Side-chain changes in an antibody Fv modeled against tryptophan synthase

The target was tryptophan synthase from Triticum turgidum subsp. durum, possibly a single domain of it.

Target sequence: MLTEVIPELSCPIVLFTYYNPILKNGVRNFMAKIKQAGVHGLVVPDLPLEETTLLRSEATMHNIELVLK

Starting heavy (HC) and light (LC) variable domains, each numbered sequentially: VH: EVQLLESGGGLVQPGGSLRLSCAVSGITFSKHFFNWVRQAPGKGLEWIGIIYVKGLTNYATWAKGRFTISRDNSKNTVYLQMNSLRAEDTAVYYCARTNPGSRGGTSFGLWGQGTLVTVSS VL: DIQMTQSPSSVSASVGDRVTITCQSSPSISSYGLSWYQQKPGKAPKLLIYEASTLQSGVPSRFSGSGSGTDFTLTISSLQPEDFATYYCGGGGGIFSPITFGGGTKVEIK

Computed backbone of the complex, before any changes:
């Protein structure tokens, strides 16, 4: 007989930031802070298209989803 | 059923210290960000700071150095330590949860009732 | 810290009126970062709108928000007796950015 488990769902936390704070912190340092804050994803509204691939790659290394648009 | 309940307010002399508590029930405390916001009598809202899941904090510039936010996951409680209190710190102090469904980090859909701190000689 | 300039500071209006409240940020912020609150005397603030235009669950549809960049607006399309209160905008520039409230707008019965 299986006991039904109803998990208390914590929605993945996705917050926004601007690109310049990421650069000023250093990308790796910023992703580490995000992870320590318990944030799982970022929206970067002003991210230039040409920077998207590198930033997403670094975010993925830290288990952070870069949400585009 | 979900509740944030502030306590610890009262009368304190200038230069004194006071620790406020925010008891949280009805949600998984350890997975949420909590904020302190104050309101002086007849005045507007003023954000003090936030505590994130793993204890990292961020503060309004005016609050740094005098106010410290902490949390105790075993007691489902957020604290505000206030030091070197002044008359202008007289206010109702609210705790508020950051909305988990918002990308802004600035929306507070769940508030406590507030606790009054009076700083007076 | 971001500055939020809210106007008007008060408005006198009748039931049924359209009321518009504005909030101007300096510097500009993403609409993700802008919220509106209602507060009645002796009560905690109540969230009305988040992400500039998204209606909070349980809030009547006569409330709406709009704007982007530096200029944001809360509109009450047809004022009701229970809407007499003080309204605040609040916002920030993203994670790790301080949050700032506007000075408030008191909506009073004419």
């Amino acid at each position: 007989m299986l006991t039904e488990v109803i998990p208390e769902l914590s929605c993945p936390i996705v917050l926004f930031t601007y690109y310049n704070p990421i650069l000023k912190n250093g990308v790796r340092n910023f992703m580490a802070k995000i992870k320590q804050a318990g944030v799982h994803g970022l929206v970067v509204p002003d991210l230039p298209l040409e920077e998207t691939t590198l930033l997403r790659s670094e975010a993925t290394m830290h288990n952070i989803e870069l949400v585009l648009k | 059923e979900v509740q944030l309940l502030e306590s610890g307010g009262g009368l304190v002399q200038p230069g004194g210290s006071l620790r406020l508590s925010c008891a949280v029930s009805g949600i998984t405390f350890s997975k949420h960000f909590f904020n302190w916001v104050r309101q002086a009598p007849g005045k507007g809202l003023e954000w003090i700071g936030i505590i994130y899941v793993k204890g990292l904090t961020n503060y309004a510039t005016w609050a740094k150095g005098r106010f410290t936010i902490s949390r105790d996951n075993s007691k489902n409680t957020v604290y505000l330590q206030m030091n070197s209190l002044r008359a202008e710190d007289t206010a109702v102090y609210y705790c508020a949860r950051t909305n988990p469904g918002s990308r802004g980090g600035t929306s507070f859909g769940l508030w406590g009732q507030g606790t009054l701190v009076t700083v007076s000689s | 810290d971001i500055q939020m300039t809210q106007s008007p500071s008060s408005v006198s209006a009748s039931v049924g009126d359209r009321v518009t409240i504005t909030c101007q940020s300096s510097p500009s912020i993403s609409s993700y970062g802008l919220s509106w609150y209602q507060q009645k005397p002796g009560k905690a603030p109540k969230l009305l709108i988040y992400e500039a235009s998204t209606l909070q669950s349980g809030v009547p549809s006569r409330f709406s928000g709009s704007g982007s960049g530096t200029d944001f607006t809360l509109t009450i399309s047809s004022l009701q007796p229970e809407d007499f209160a003080t309204y605040y905008c609040g916002g920030g520039g993203g994670i790790f950015s301080p949050i700032t409230f506007g000075g408030g707008t008191k909506v009073e019965i004419k």

All structures and binding outcomes below were computed predictions, and none was measured in an assay.

Trial 1 introduced LC Y32I + G33S into the starting design, the initial parent sequence. In CDR-L1, Tyr32 lay against target Phe16, Val43 and Pro45, while Gly33 grazed Phe16. The variant was predicted to bind far less avidly than the parent sequence and was discarded. No reliable complex emerged. Losing the broad ring or crowding the glycine position could each have been responsible.

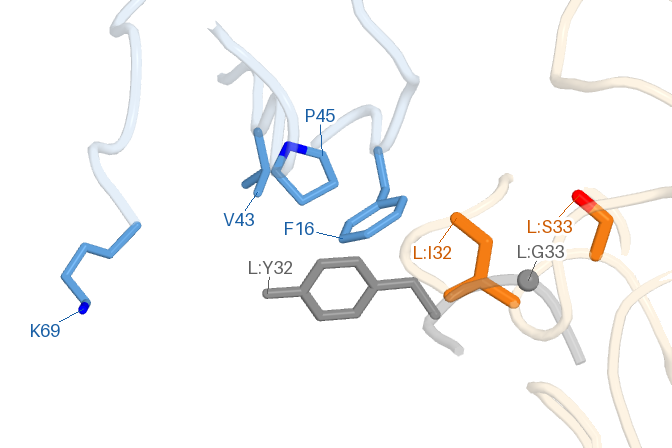
LC Y32I + G33S near target Phe16, Val43 and Pro45, with old side chains in gray, new ones in orange and target residues in blue. The close-ups each come from a single predicted structure, whose polar contacts are dashed; the text goes by what most predictions agree on, which may be fewer bonds.

Trial 2 made the change HC G105L in CDR-H3, where the glycine only brushed target Leu15. Predicted binding was enhanced, and the variant became the parent sequence. Leu105 packed against Leu15, probably burying hydrophobic surface that glycine had left uncovered. HC Phe33 also exchanged target Val39 for Leu15, and HC Leu56 reached target Lys33.

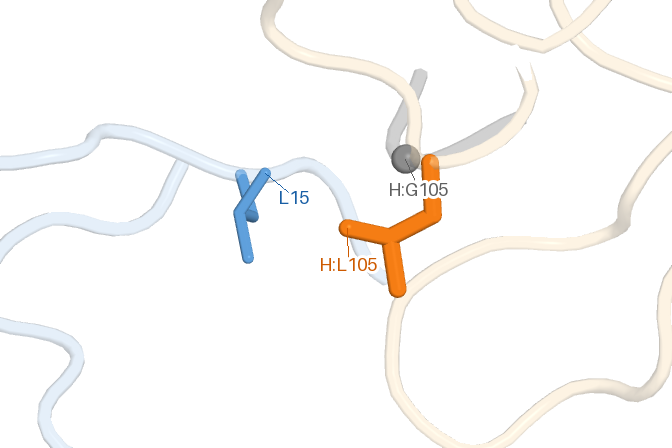
HC G105L beside target Leu15.

Trial 3 tested HC P100M, replacing a CDR-H3 proline that had no persistent contact with the target. When it was modeled, the complex was greatly destabilized, and the change was dropped. The binder's position became uncertain. Contacts did not explain this, although the rigid proline may have shaped the loop.

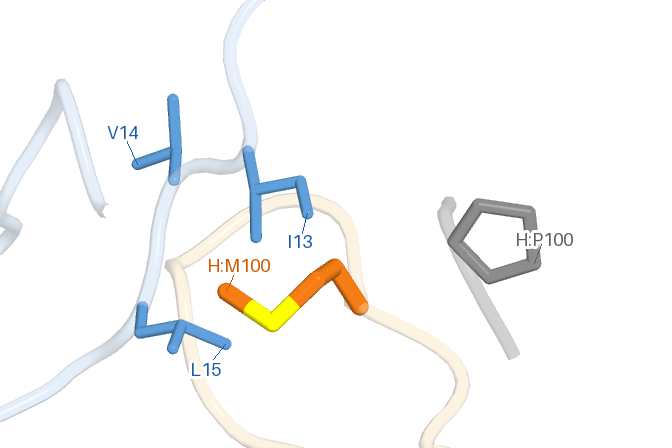
HC P100M overlaid on the parent pose, near target Ile13, Val14 and Leu15.

Trial 4 examined LC F96W in CDR-L3, where phenylalanine rested on the target's helical residues Phe30, Lys33, Ile34 and Ala37. The variant's predicted affinity decreased sharply, so Phe96 stayed. The model gave no dependable arrangement, suggesting that the larger indole did not fit a site suited to a phenyl ring.

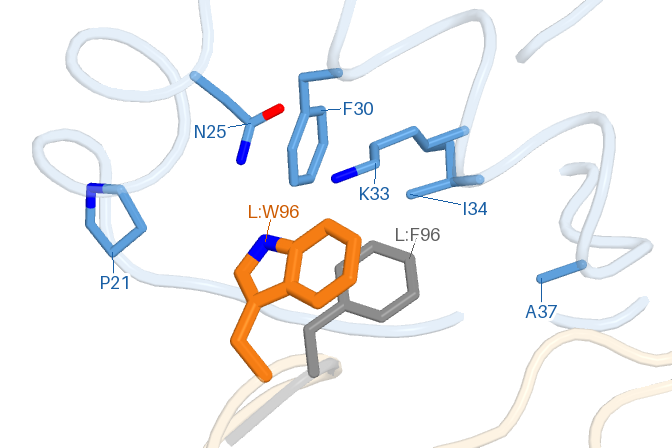
LC F96W among target Phe30, Lys33, Ile34 and Ala37.

Trial 5 introduced HC Y52R in CDR-H2, where the tyrosine covered target Ala37. The variant was expected to bind much more weakly than the parent sequence and was set aside. It could not be placed with confidence. A flexible, charged side chain was presumably a poor partner for the alanine methyl group.

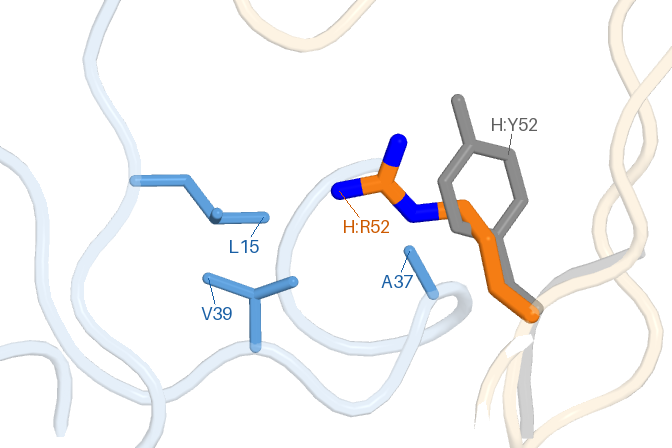
HC Y52R overlaid on the parent pose, near target Leu15, Ala37 and Val39.

Trial 6 combined LC Y32F + G94R. Tyr32 contacted target Phe16, Val43 and Pro45, and Gly94 in CDR-L3 skimmed Phe16. The variant was judged likely to bind far less avidly, and neither change was kept. Its binding mode was unresolved. Phenylalanine preserved the ring, making the bulky arginine a plausible cause, but loss of the hydroxyl could not be excluded.

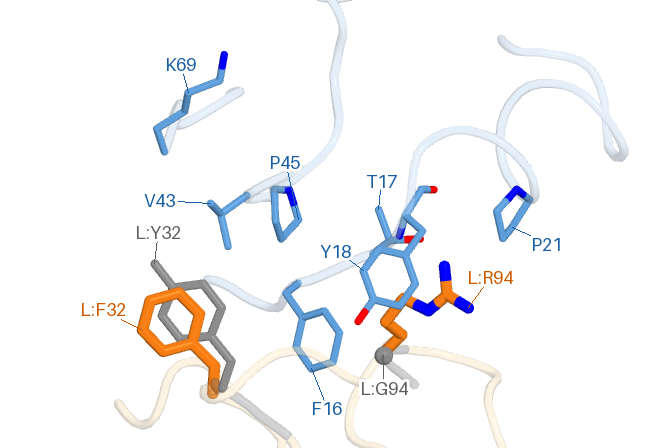
LC Y32F + G94R overlaid on the parent pose, near target Phe16, Tyr18, Val43 and Pro45.

Trial 7 tested LC Y32P, removing the ring that spanned target Phe16, Val43 and Pro45. Computed binding was greatly diminished, and the tyrosine was retained. No credible complex formed. Made alone, this change suggested a need for the tyrosine's packing, although proline could also have distorted the loop.

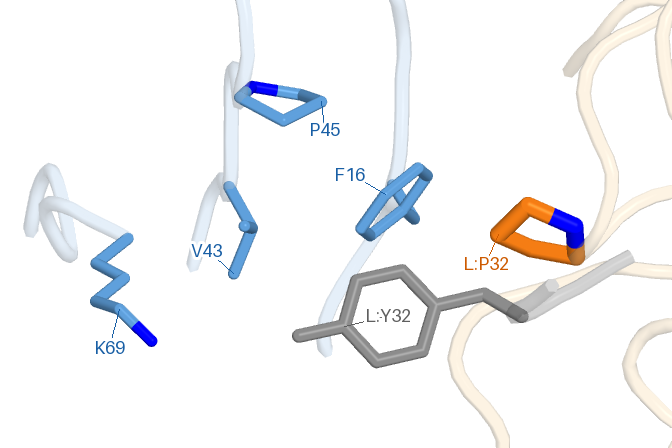
LC Y32P near target Phe16, Val43 and Pro45.

Trial 8 paired HC V53L + R103H. Val53 in CDR-H2 lightly touched target Ala37 and Gly38, while Arg103 in CDR-H3 packed against Val14 and shared a main-chain hydrogen bond with Phe16. The modeled complex was stabilized, and both changes entered the parent sequence. Leu53 packed against Gly38 and formed a main-chain hydrogen bond with Ala37. His103 kept the arginine's contacts and added a hydrogen bond to the Val14 backbone, and HC Leu56 gained target Gln36. Satisfying backbone polar groups probably helped, but the two changes were not separated.

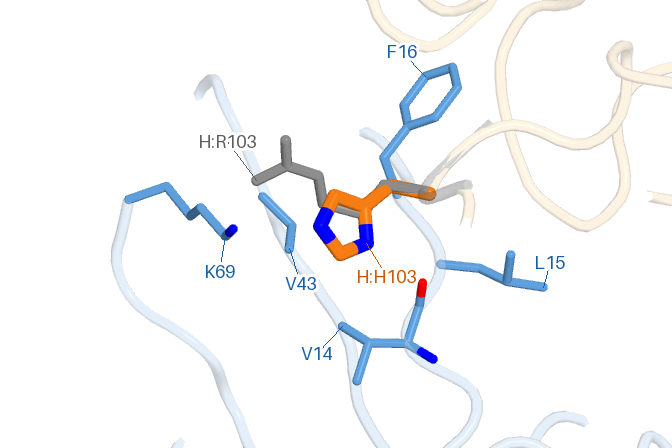
HC R103H near target Val14, Leu15 and Phe16.

Trial 9 made the change HC L56I in CDR-H2, where leucine lay along target Lys33, Gln36 and Ala37. Predicted affinity increased, and the variant became the parent sequence. Ile56 touched the same residues. HC Phe33 traded target Leu15 for Ala37, and HC His32 lost a hydrogen bond to target Glu8. These shifts did not clearly explain the gain, though the beta-branched side chain may have fitted the helix better.

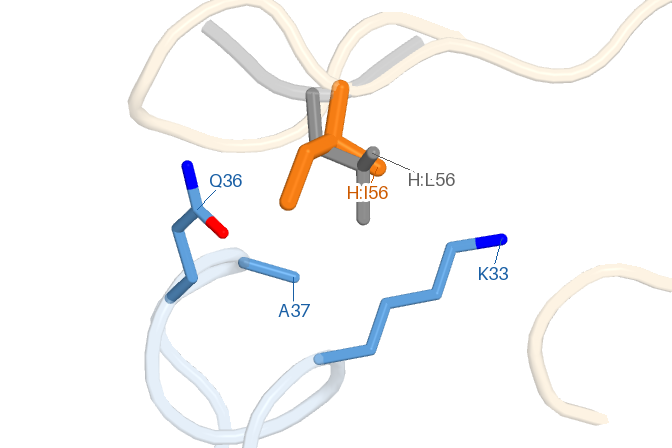
HC L56I against target Lys33, Gln36 and Ala37.

Trial 10 combined LC G92R + F96H in CDR-L3. Gly92 made glancing contact with target Phe16, and Phe96 sat against Phe30, Lys33, Ile34 and Ala37. Much weaker binding was expected than for the parent sequence, and the pair was rejected. The model found no trustworthy orientation. Either a polar ring on the hydrophobic patch or arginine in place of glycine could have been disruptive.

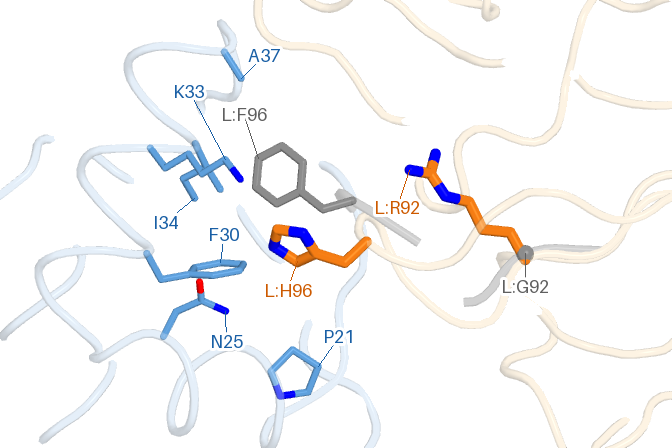
LC G92R + F96H overlaid on the parent pose, near target Phe30, Lys33, Ile34 and Ala37.

Trial 11 examined HC Y52Q, again replacing the ring over target Ala37. The variant was predicted to bind far less avidly and was not kept. Its placement was uncertain. Since neutral glutamine fared poorly as arginine had, the loss of tyrosine's flat surface seemed a better explanation than charge alone.

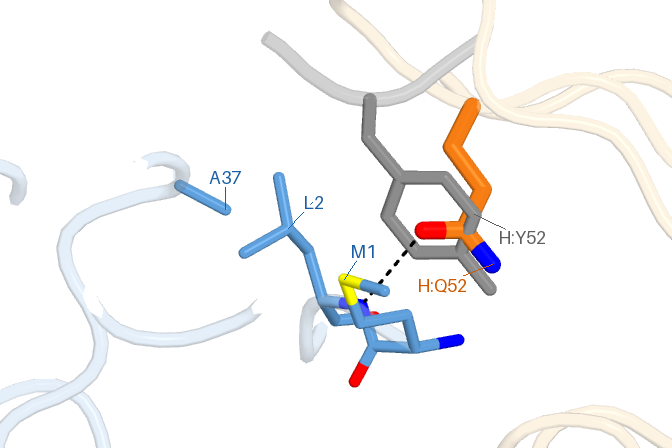
HC Y52Q with target Met1, Leu2 and Ala37.

Trial 12 introduced HC L53M + S102N. Leu53 packed against target Ala37 and Gly38 and hydrogen-bonded to the Ala37 backbone, while Ser102 in CDR-H3 grazed Val14 and Leu15. Predicted binding was diminished, leaving the parent sequence unchanged. Both new residues kept those contacts, but HC Phe33 lost target Ala37 and HC Ile56 lost target Lys33. Either change might have loosened the neighboring packing.

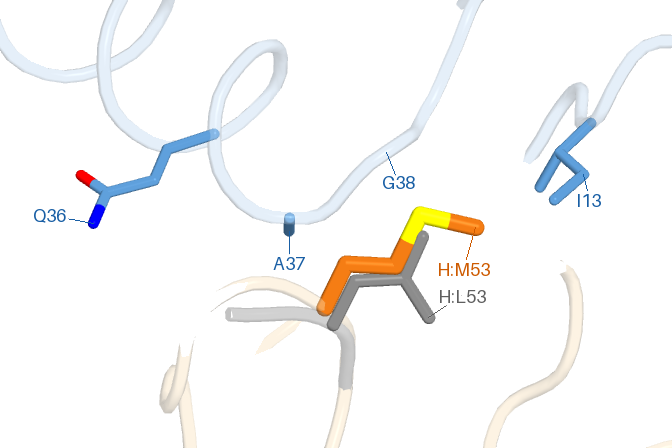
HC L53M near target Gln36, Ala37 and Gly38.

Trial 13 tested LC F96N, replacing the ring seated on target Phe30, Lys33, Ile34 and Ala37. The modeled complex was strongly destabilized, and the change was discarded. Asn96 only brushed Lys33, and HC His103 lost its hydrogen bond to the target Val14 backbone. Taken with the tryptophan result, this suggested that the site required both hydrophobicity and a close match in size.

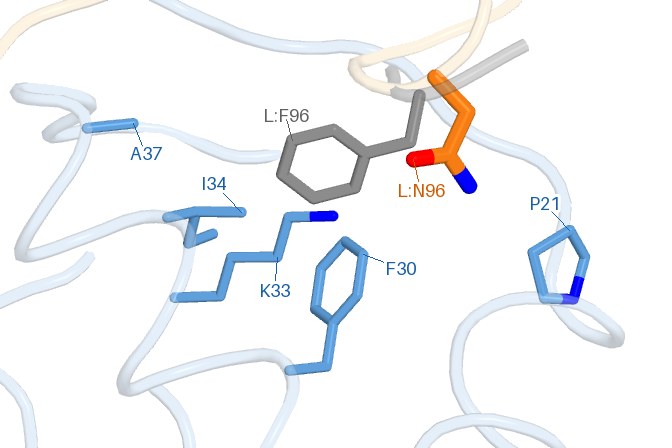
LC F96N near target Phe30, Lys33, Ile34 and Ala37.

Trial 14 made the change HC L53F, where leucine contacted target Ala37 and Gly38 at the end of the helix. Computed affinity decreased, so Leu53 stayed. Phe53 preserved the packing and the main-chain hydrogen bond, but HC Ile56 again lost target Lys33. The bulkier ring may have shifted CDR-H2 without gaining useful contact.

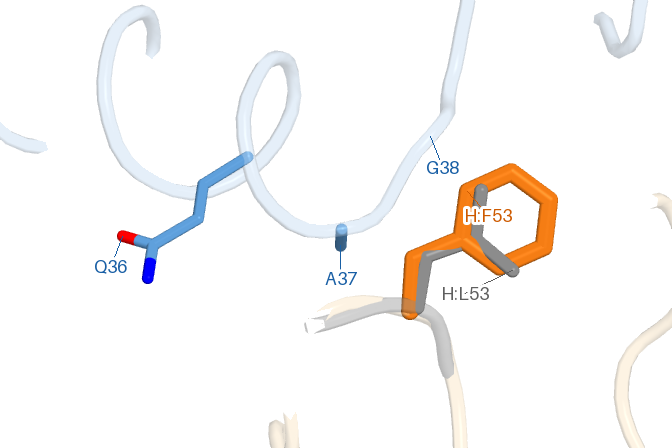
HC L53F beside target Gln36, Ala37 and Gly38.

Trial 15 paired HC Y52W + K54R in CDR-H2, whose original residues lay against target Ala37 and Gln36, respectively. The variant was expected to bind far more weakly and was dropped. No well-defined complex was obtained. Tryptophan may have been too large for the tyrosine's place, although the arginine could also have contributed.

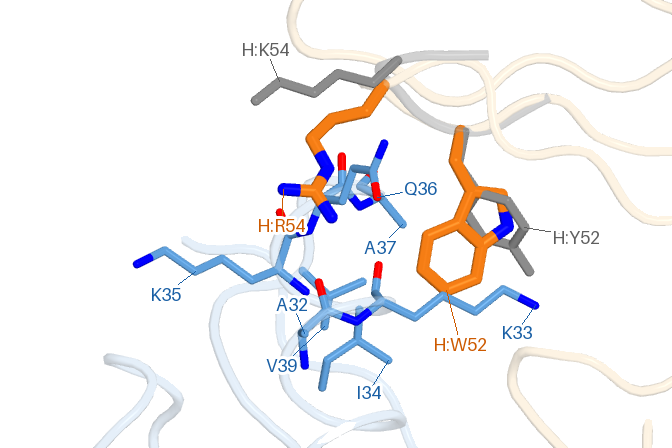
HC Y52W + K54R overlaid on the parent pose, near target Lys33, Gln36 and Ala37.

Trial 16 combined HC F33H + LC S30I. Phe33 in CDR-H1 contacted target Ile13, Ala37 and Gly38. Ser30 in CDR-L1 packed against Phe16 and Tyr18, with a backbone hydrogen bond to Tyr18. The variant was predicted to bind far less avidly, and both original residues were retained. The binder had no reliable position. Added polarity at the first site or added bulk at the second could have accounted for this.

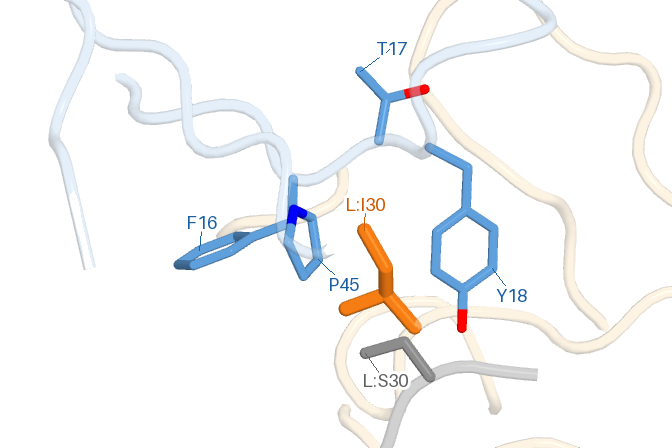
LC S30I near target Phe16, Tyr18 and Pro45.

Trial 17 examined LC G93A in CDR-L3, where glycine lightly touched target Phe16 and Tyr18. Predicted binding was greatly diminished, and the change was rejected. Ala93 made no lasting target contact, and HC His103 lost its hydrogen bond to the target Val14 backbone. So large an effect from a methyl group suggested tight clearance or a loop conformation that needed glycine.

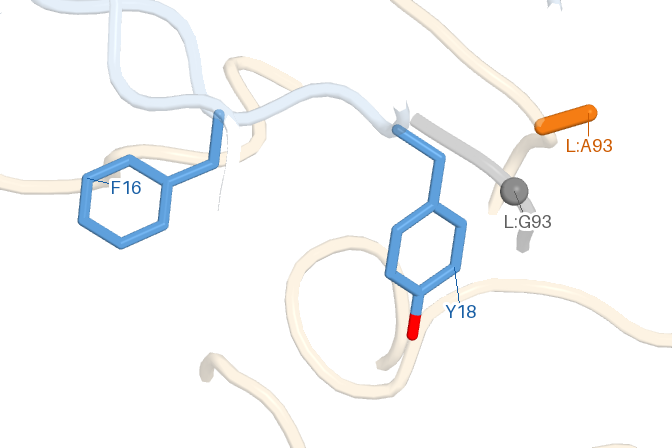
LC G93A beside target Phe16 and Tyr18.

Trial 18 introduced HC K54Q + I56L. Lys54 lay against target Gln36, and Ile56 against Lys33, Gln36 and Ala37. The modeled complex was greatly destabilized, and the parent sequence stood. Both positions kept their partners, while HC Phe33 moved from target Ala37 back to Leu15. Restoring leucine probably forfeited the gain of trial 9, and losing the lysine may have added to the cost, but the contacts did not explain its size.

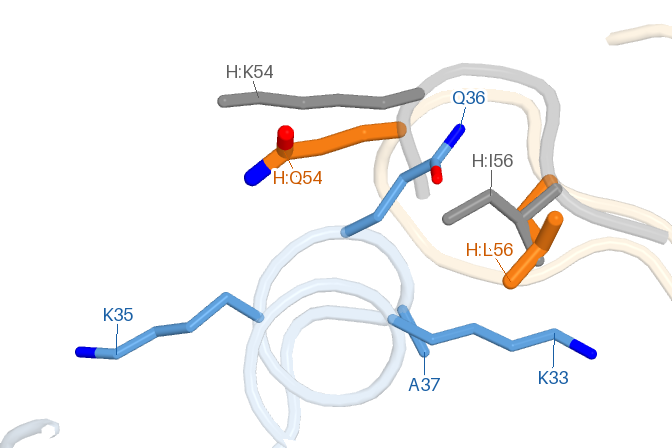
HC K54Q + I56L near target Lys33, Gln36 and Ala37.

The best design came from trial 9 and carried HC V53L + L56I + R103H + G105L, with the LC unchanged. It was predicted to bind far better than the starting design, with a confidently modeled interface.

Final sequences: VH: EVQLLESGGGLVQPGGSLRLSCAVSGITFSKHFFNWVRQAPGKGLEWIGIIYLKGITNYATWAKGRFTISRDNSKNTVYLQMNSLRAEDTAVYYCARTNPGSHGLTSFGLWGQGTLVTVSS VL: DIQMTQSPSSVSASVGDRVTITCQSSPSISSYGLSWYQQKPGKAPKLLIYEASTLQSGVPSRFSGSGSGTDFTLTISSLQPEDFATYYCGGGGGIFSPITFGGGTKVEIK

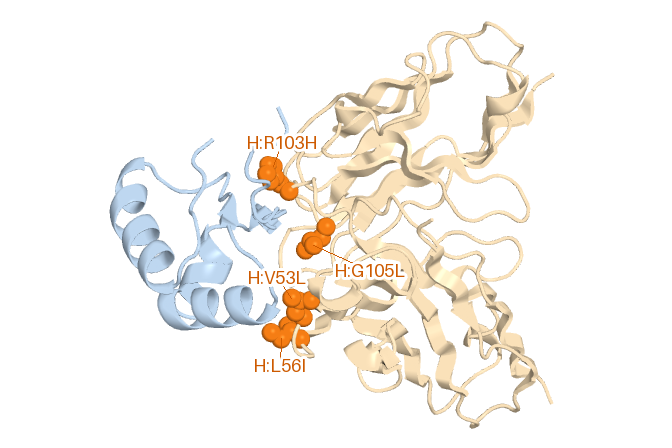
The whole final complex, with the target in pale blue, the binder in pale orange and side chains differing from the start as orange spheres.

Overall, the predictions favored closely fitted hydrophobic side chains supported by hydrogen bonds to the target backbone. On the target helix, they favored phenylalanine at LC 96, tyrosine at HC 52, and the branched aliphatic residues HC Leu53 and Ile56, with HC Phe33 and Lys54 retained alongside. Around the strand containing target Val14 to Phe16, they favored leucine at HC 105, histidine at HC 103 (introduced only together with Leu53) and tyrosine at LC 32. LC Ser30 contacted target Phe16 and Tyr18, while LC Ile95, never varied, packed against Leu15, Ile34 and Val39 and hydrogen-bonded to the Phe16 backbone.

The predictions disfavored polar or larger replacements for LC Phe96 and HC Tyr52, extra bulk at HC 53, and replacing HC Pro100 or LC Gly93 despite their minimal contact. Replacements of LC Gly33, Gly92 and Gly94 also fared poorly, though only in pairs. The glycine that did benefit from a side chain in the models was HC Gly105, where leucine could reach a hydrophobic partner on the target.